# Fitting a minibinder to a DUF6566 domain

How can a small protein hold on to a surface that offers exposed backbone, oily side chains and charges of both signs? Every polar group it buries gives up water and needs a new partner. That is the problem posed by this site on a DUF6566 domain-containing protein from Desulfobacterales.

Target sequence: MKELGIYQTFDNRQFDVKFDSENNCLIATGPLGVSGTSQEIVIEHVYNEDDAEQAFKQFFKTKRYKGFVITAAPDLLASGEWSTKVVIRKQNGSVIKPFSTANKWDYESEADRHCLNLGKQIVDGQAEFSVDDL

Starting binder, 67 residues: MIRIRFDGSDSDEAIIEALRAEMRELLDSKGEDAMLEFLEELRSFGDYDAYAEILEEDAEEYLRERQ

Co-folded model of the target and the binder:
Amino acid sequence: MKELGIYQTFDNRQFDVKFDSENNCLIATGPLGVSGTSQEIVIEHVYNEDDAEQAFKQFFKTKRYKGFVITAAPDLLASGEWSTKVVIRKQNGSVIKPFSTANKWDYESEADRHCLNLGKQIVDGQAEFSVDDL
Amino acid sequence: MIRIRFDGSDSDEAIIEALRAEMRELLDSKGEDAMLEFLEELRSFGDYDAYAEILEEDAEEYLRERQ
């Protein structure tokens, strides 16, 4: 395995990342949360180490939540700001439903956090949007 | 330290079983406070907070068994 160094999540956790060219995956070792329980994550379908940073980033933009898969998909706007856009599907479904709000953020990491929180609120029924048709 | 190994295709059931195994090991080796701290960590951070309620139910059962 090849050591790629330390990668950081949008919520400021640091992972030691290795590329496994035999199995076409990343091995990311880092905290489960802030206070130090460690986890090891396998990120599959990484065929070139040059794609590792984007693959790591995309993995943490996706969340399994109560039978749904929530993906932060903010757009970089002409203003330089990031939109709020989240997509949700059932874990075993192919139908994807997008949701957007008018809020804008200065940084992609900030937008990602808000998008994932919005997705959780929608699934929990705490927002004006619904996933009842999924 | 928890050593959970995921692939990107693991089911929720596989993840839950891995978390259960770690929680039980913490209880057996380090006691009730360690298990409860692990549960608080799961609830507080976004990776596996969806499973915290299920594991809290398991923890209540485990503690009941020890009485």

At the start, the binder's strand pairs with the target's strand around Glu40, its second helix lies against the target's Leu32 loop, and its third helix meets target Arg13, Lys63 and Tyr65. This design is the first running best, and all substitutions are in the binder. Structures and outcomes alike are computed, not measured, with each verdict reflecting how a prediction rates the interface.

## Design 1

What happens with arginine in place of Asp7, glutamate in place of Gly8 and proline in place of Gly46?

Result: The design comes out far ahead in the prediction and becomes the running best. Arg7 turns a like-charge encounter with target Glu44 into a salt bridge. Where glycine made almost no contact, Glu8 hydrogen-bonds to the backbone of target Val42 and Glu44 and lies against Phe59, despite the acid nearby. Pro46 keeps the backbone bond to target Lys63 and adds packing on Phe10 and Asp11. Replacing flexible glycines may also steady the binder, but the credit is shared.

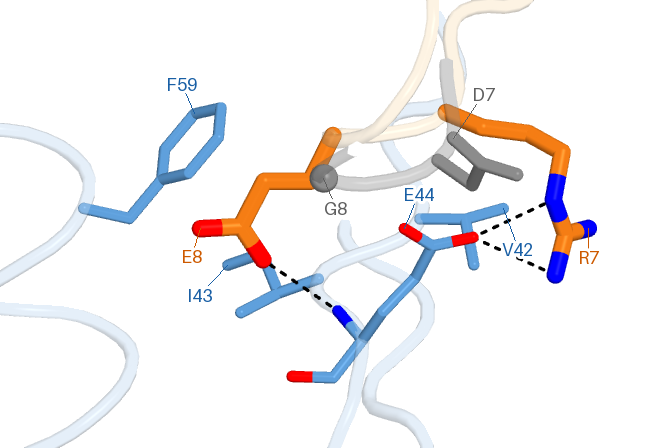
Glutamate in place of Gly8 and arginine in place of Asp7 near target Val42, Glu44 and Phe59, with old side chains gray, new ones orange and target residues blue. Dashes in these pictures mark polar contacts in a single prediction; the discussion ignores those that don't recur across predictions.

## Design 2

How does the binder fare with glutamate in place of Asp12, lysine in place of Glu41 and aspartate in place of Pro46?

Result: It falls far behind the running best in the prediction. Glu12 keeps its charge but loses the salt bridge to target Arg64, and Lys41 drops the hydrogen bond to the backbone of target Val34. Asp46 sets a negative charge beside target Asp11, which probably adds repulsion.

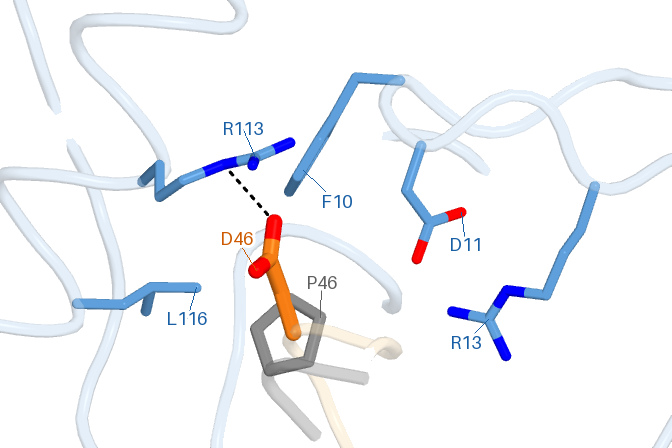
Aspartate in place of Pro46, with target Phe10, Asp11 and Arg13.

## Design 3

What follows from threonine in place of Leu26, phenylalanine in place of Glu37, isoleucine in place of Glu41 and asparagine in place of Asp47?

Result: The prediction puts this design far behind, with no reliable placement on the target. Isoleucine cannot offer the side-chain hydrogen bonding available to Glu41 at the target's Val34 loop, and neutral asparagine cannot reproduce Asp47's salt bridge to target Arg13. Whether either change causes the setback is unknown.

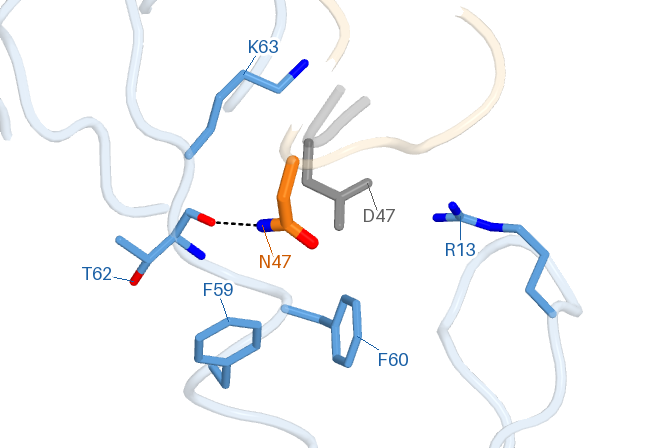
Asparagine in place of Asp47, with target Arg13, Phe59 and Lys63.

## Design 4

Where does the binder stand with lysine in place of Arg43, arginine in place of Asp47 and glutamine in place of Ala50?

Result: It comes out ahead in the prediction and takes over as the running best. Arg47 gives up the bridge to target Arg13 but reaches the backbone of Phe59 and Thr62, where carbonyls suit its hydrogen-bond donors. Binder Ser44 now bonds to that arginine. Gln50 keeps alanine's packing on target Tyr65 and adds hydrogen bonds to Lys63 and the Arg64 backbone. Position 43 has no lasting contact either way.

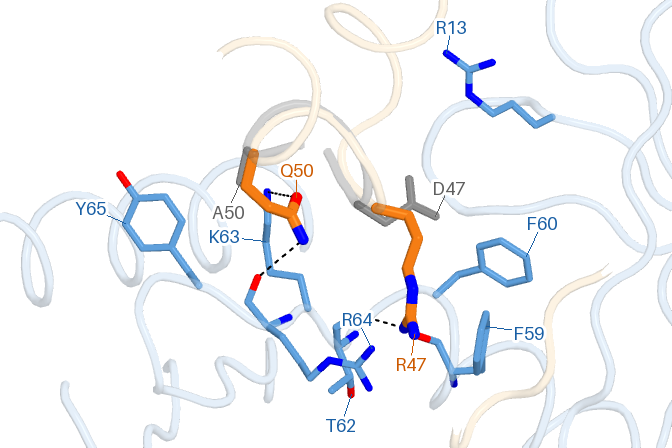
Arginine in place of Asp47 and glutamine in place of Ala50, with target Phe59, Thr62, Lys63, Arg64 and Tyr65.

## Design 5

What is the effect of glutamine in place of Glu8, phenylalanine in place of Leu42 and serine in place of Arg47?

Result: This design trails the running best by a wide margin in the prediction. Gln8 removes a like-charge pairing with target Glu44 and keeps the backbone bonds there. However, Phe42 only grazes target Leu32, and short Ser47 loses the hold on target Phe59 and Thr62. Those losses plausibly outweigh any electrostatic relief.

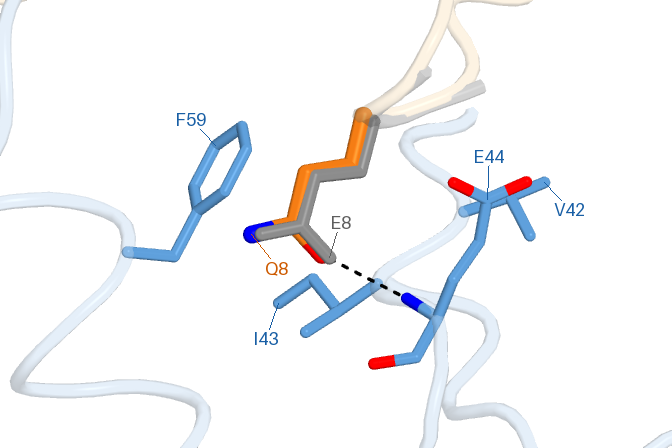
Glutamine in place of Glu8, with target Val42, Ile43, Glu44 and Phe59.

## Design 6

What comes of aspartate in place of Arg5, threonine in place of Asp12, tryptophan in place of Phe38 and glutamate in place of Phe45?

Result: The design lands far behind in the prediction, and its position is uncertain. It removes the charges that bridge to target Glu40 and Arg64, enlarges a ring resting on target Leu32, and puts an acid where Phe45 meets target Leu32 and Phe60. Any of these could be costly.

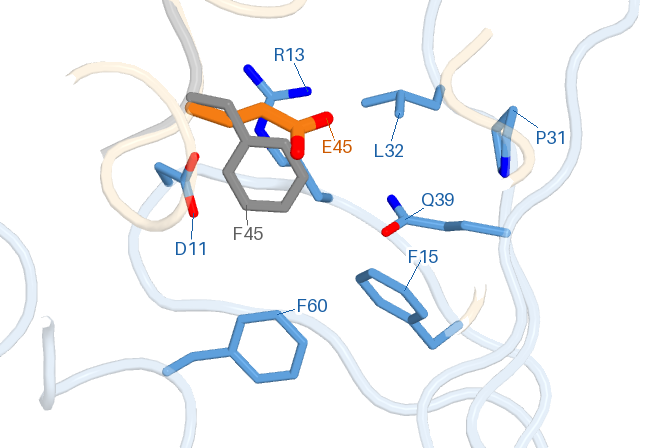
Glutamate in place of Phe45, laid onto the earlier design's pose, with target Arg13, Leu32 and Phe60.

## Design 7

How do glutamate in place of Leu26, glutamate in place of Phe45 and arginine in place of Gln50 affect the interface?

Result: They leave the design far behind in the prediction. Glu45 forms a salt bridge with target Arg13, but sits near Asp11 and abandons the packing on Leu32 and Phe60. An exposed ion pair may be poor payment for lost hydrophobic contact. Arg50 still rests on target Tyr65 but lacks glutamine's hydrogen bonds, while position 26 stays peripheral.

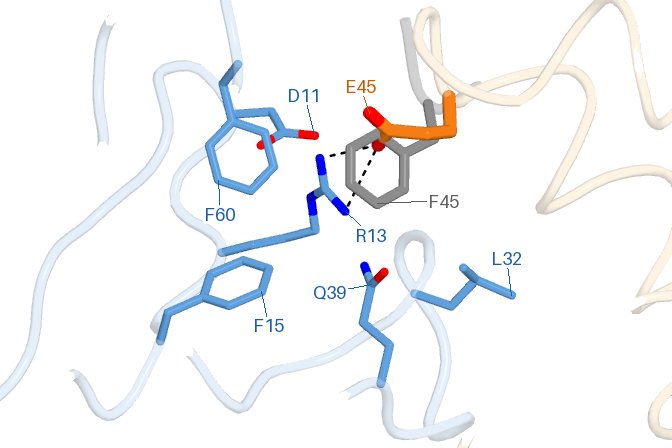
Glutamate in place of Phe45, with target Asp11, Arg13, Leu32 and Phe60.

## Design 8

What does the prediction make of arginine in place of Ile2, tyrosine in place of Glu8 and tyrosine in place of Lys30?

Result: It places the design far behind and finds no dependable arrangement. Ile2 packs on target Thr29 and Glu40 in the running best, Glu8 sits by target Glu44, and Lys30 bonds to the backbone of target Ser35. Bulkier replacements might disturb these fits, but no new contacts are available to check.

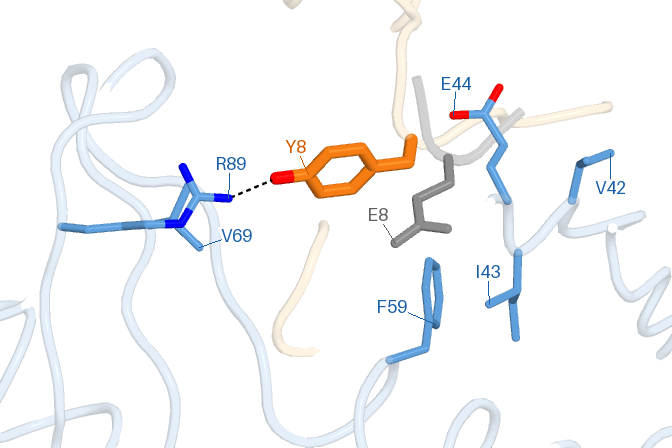
Tyrosine in place of Glu8, with target Val42, Glu44 and Phe59.

## Design 9

What happens with serine in place of Met1, leucine in place of Arg7, alanine in place of Glu32 and aspartate in place of Glu41?

Result: The design comes out ahead in the prediction, and all four substitutions pass into the running best. Asp41 loses the salt bridge to target Arg13 but nestles along the loop from Leu32 to Ser35, bonding to its backbone and the serine. A short carboxylate seems well suited to the loop's amide groups. Leu7 keeps the packing on target Val42, so the bridge to Glu44 appears dispensable. Binder positions 1 and 32 make little or no contact.

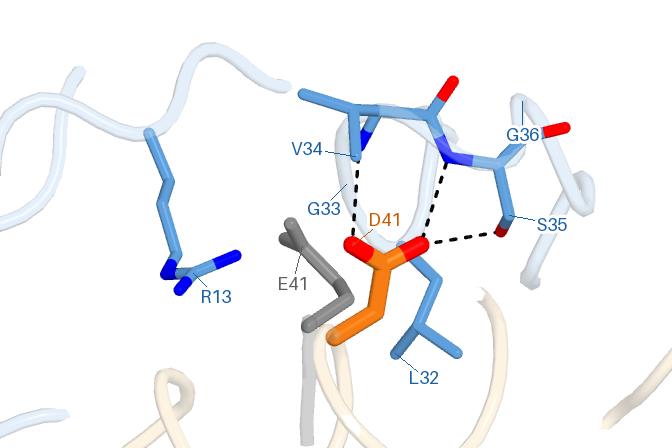
Aspartate in place of Glu41, with target Arg13 and the loop from Leu32 to Gly36.

## Design 10

How does the binder respond to leucine in place of Arg3, methionine in place of Ile4, tyrosine in place of Leu7 and serine in place of Phe38?

Result: It drops far behind in the prediction. Positions 3 and 4 both lose their backbone bonds to target Ser38 and their packing on Thr37, suggesting that this end of the strand pairing frays. Ser38 of the binder is too small to cover target Leu32 and Thr37 as phenylalanine does. Tyr7 keeps the contact with target Val42.

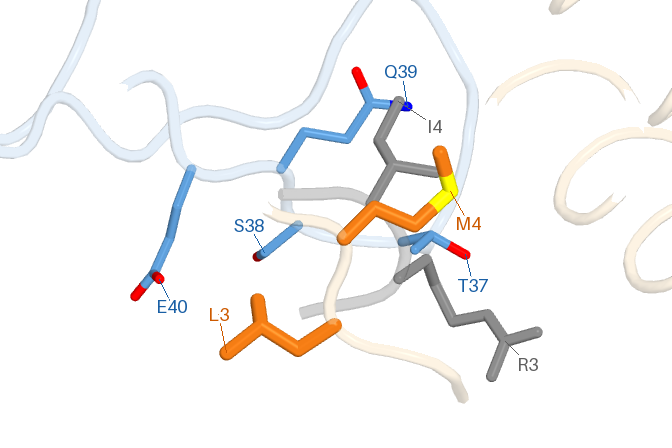
Methionine in place of Ile4 and leucine in place of Arg3, with target Thr37 through Glu40.

## Design 11

What follows from lysine in place of Asp41, asparagine in place of Phe45 and arginine in place of Pro46?

Result: Far behind in the prediction, this design has no trustworthy pose. Lysine cannot accept hydrogen bonds from the target's Val34 and Ser35, asparagine offers little hydrophobic surface to target Leu32 and Phe60, and arginine lacks proline's compact rigidity. These are possible causes only.

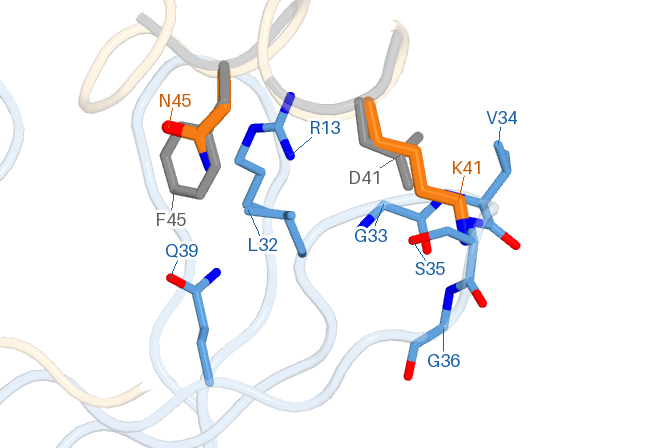
Lysine in place of Asp41 and asparagine in place of Phe45, laid onto the earlier design's pose, with target Arg13, Leu32, Val34 and Ser35.

## Design 12

What is the effect of isoleucine in place of Phe38, proline in place of Asp41, arginine in place of Tyr48 and proline in place of Asp49?

Result: The prediction leaves the design far behind and cannot settle where it sits. Two rings that touch target Leu32 disappear, as do the acids serving the target's Ser35 loop and its Lys63 and Lys120. Proline has no backbone amide hydrogen, so the helices themselves may suffer too.

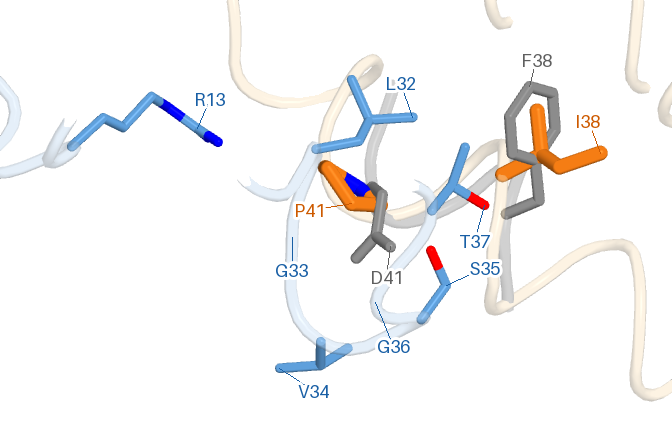
Proline in place of Asp41 and isoleucine in place of Phe38, laid onto the earlier design's pose, with target Leu32 through Thr37.

## Design 13

Where do proline in place of Ile15, tyrosine in place of Phe38, asparagine in place of Phe45 and arginine in place of Gln50 leave the binder?

Result: It ends up far behind in the prediction, without a credible docking position. Pro15 may distort the first helix, and both phenylalanines beside target Leu32 become more polar. Arg50 could also be unwelcome near target Lys63. Their effects cannot be separated.

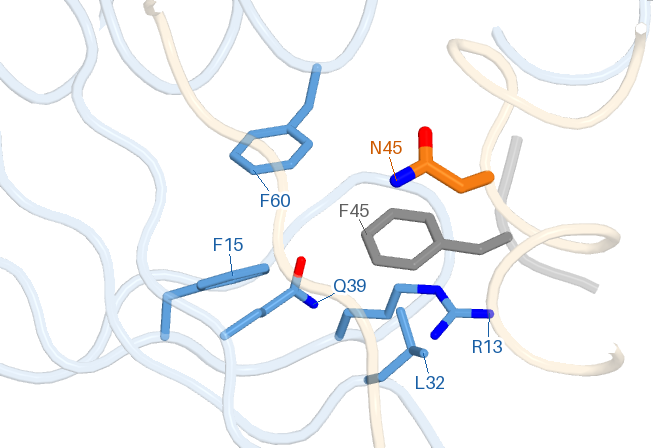
Asparagine in place of Phe45, laid onto the earlier design's pose, with target Arg13, Leu32 and Phe60.

## Design 14

What comes of arginine in place of Glu8, histidine in place of Asp41 and valine in place of Pro46?

Result: The design comes out far behind in the prediction. Arg8 removes the like-charge pairing with target Glu44 but forms no salt bridge, and Val46 preserves proline's packing. The clearest loss is at His41, which bonds to target Gly33 but no longer to Val34 and Ser35. Its ring may fit that loop poorly.

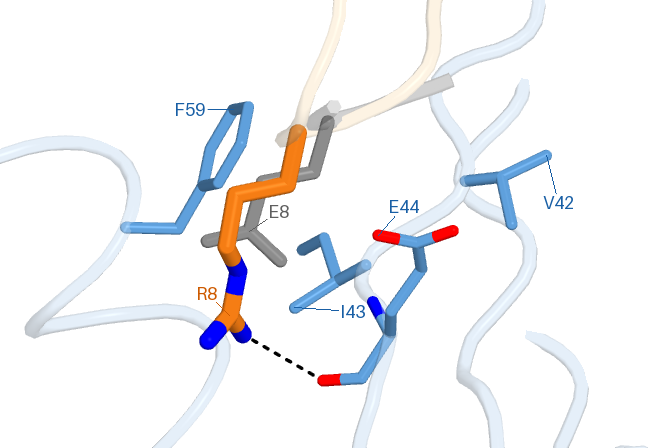
Arginine in place of Glu8, with target Val42, Glu44 and Phe59.

## Design 15

How does the binder fare with threonine in place of Ser1, aspartate in place of Glu8, lysine in place of Pro46 and glutamate in place of Gln50?

Result: The prediction has it far behind the running best. Thr1 and Asp8 change few contacts, while Lys46 trades packing on target Asp11 for a bond to Asn117. Glu50 bridges to target Lys63 and Lys120 but loses the bond to the Arg64 backbone, and binder Asp49 loses its own bridge to that second lysine. The acids may compete, though the contacts do not fully explain so large a drop.

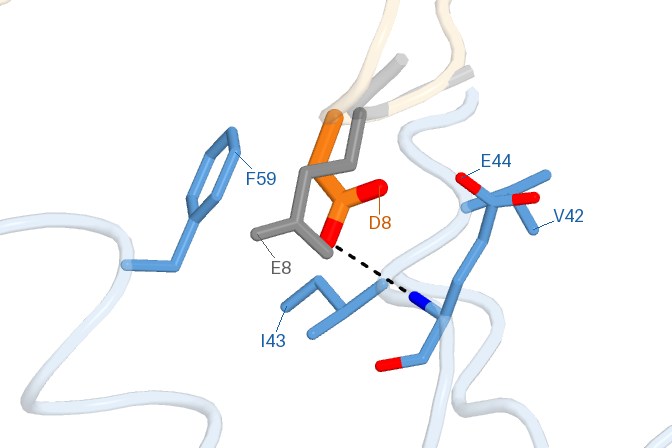
Aspartate in place of Glu8, with target Val42, Ile43, Glu44 and Phe59.

## Design 16

What happens with alanine in place of Ser44, tyrosine in place of Phe45, glutamate in place of Asp49 and phenylalanine in place of Tyr51?

Result: The design comes out about level in the prediction, so the running best stands. Tyr45 retains the aromatic packing, adds target Phe15, and hydrogen-bonds to target Gln39 and the Leu32 backbone. Ala44 loses the bonds to target Arg13, Glu49 bridges only to target Lys63, and Phe51 makes no lasting contact. Gains and losses may cancel.

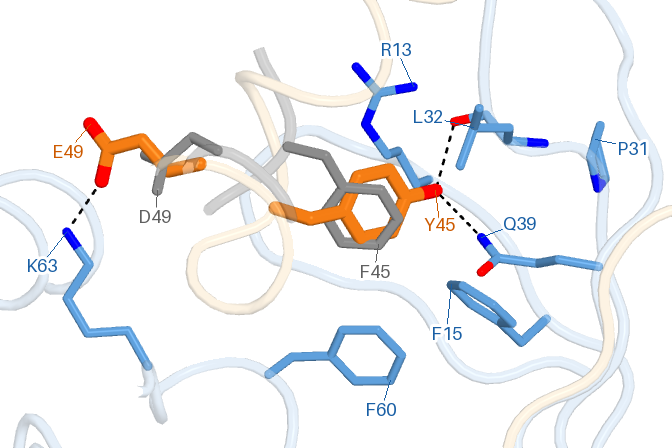
Tyrosine in place of Phe45 and glutamate in place of Asp49, with target Phe15, Leu32, Gln39 and Lys63.

## What this target wants

Design 9 is the overall best. It carries the substitutions of designs 1 and 4, except that Leu7 supersedes Arg7, and comes out far ahead of the start, with a confidently predicted interface.

Final sequence: SIRIRFLESDSDEAIIEALRAEMRELLDSKGADAMLEFLEDLKSFPRYDQYAEILEEDAEEYLRERQ

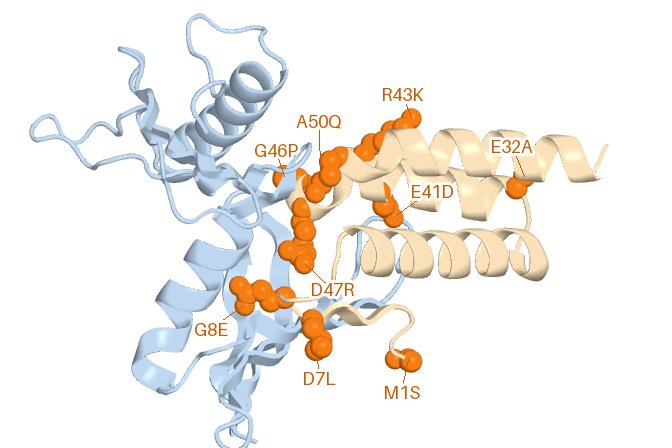
The final complex, with the target pale blue, the binder pale orange and side chains that differ from the start as orange spheres.

Since substitutions always come in groups, these preferences are inferences. The predictions favor continuous backbone pairing of binder residues 3 to 8 with target Ser38 to Val42, with Ile4 packed alongside and Glu8 at the far end. They favor hydrophobic cover for target Leu32 from binder Phe38, Leu42, Tyr48 and an aromatic ring at 45.

Among polar groups, they favor a short acid at binder position 41 for the target's Val34 and Ser35, Gln50 for its Lys63 and Arg64, and aspartates at 12 and 49 to meet its positive charges. Compact Pro46 suits target Phe10 and Asp11, and long Arg47 reaches target Phe59.

The predictions disfavor designs with small polar or charged residues replacing the binder's aromatic rings, lysine or histidine at 41, charges at 46 or 50, or prolines deep within helices. An added salt bridge is no guarantee of better predicted binding when it costs packing or backbone hydrogen bonds.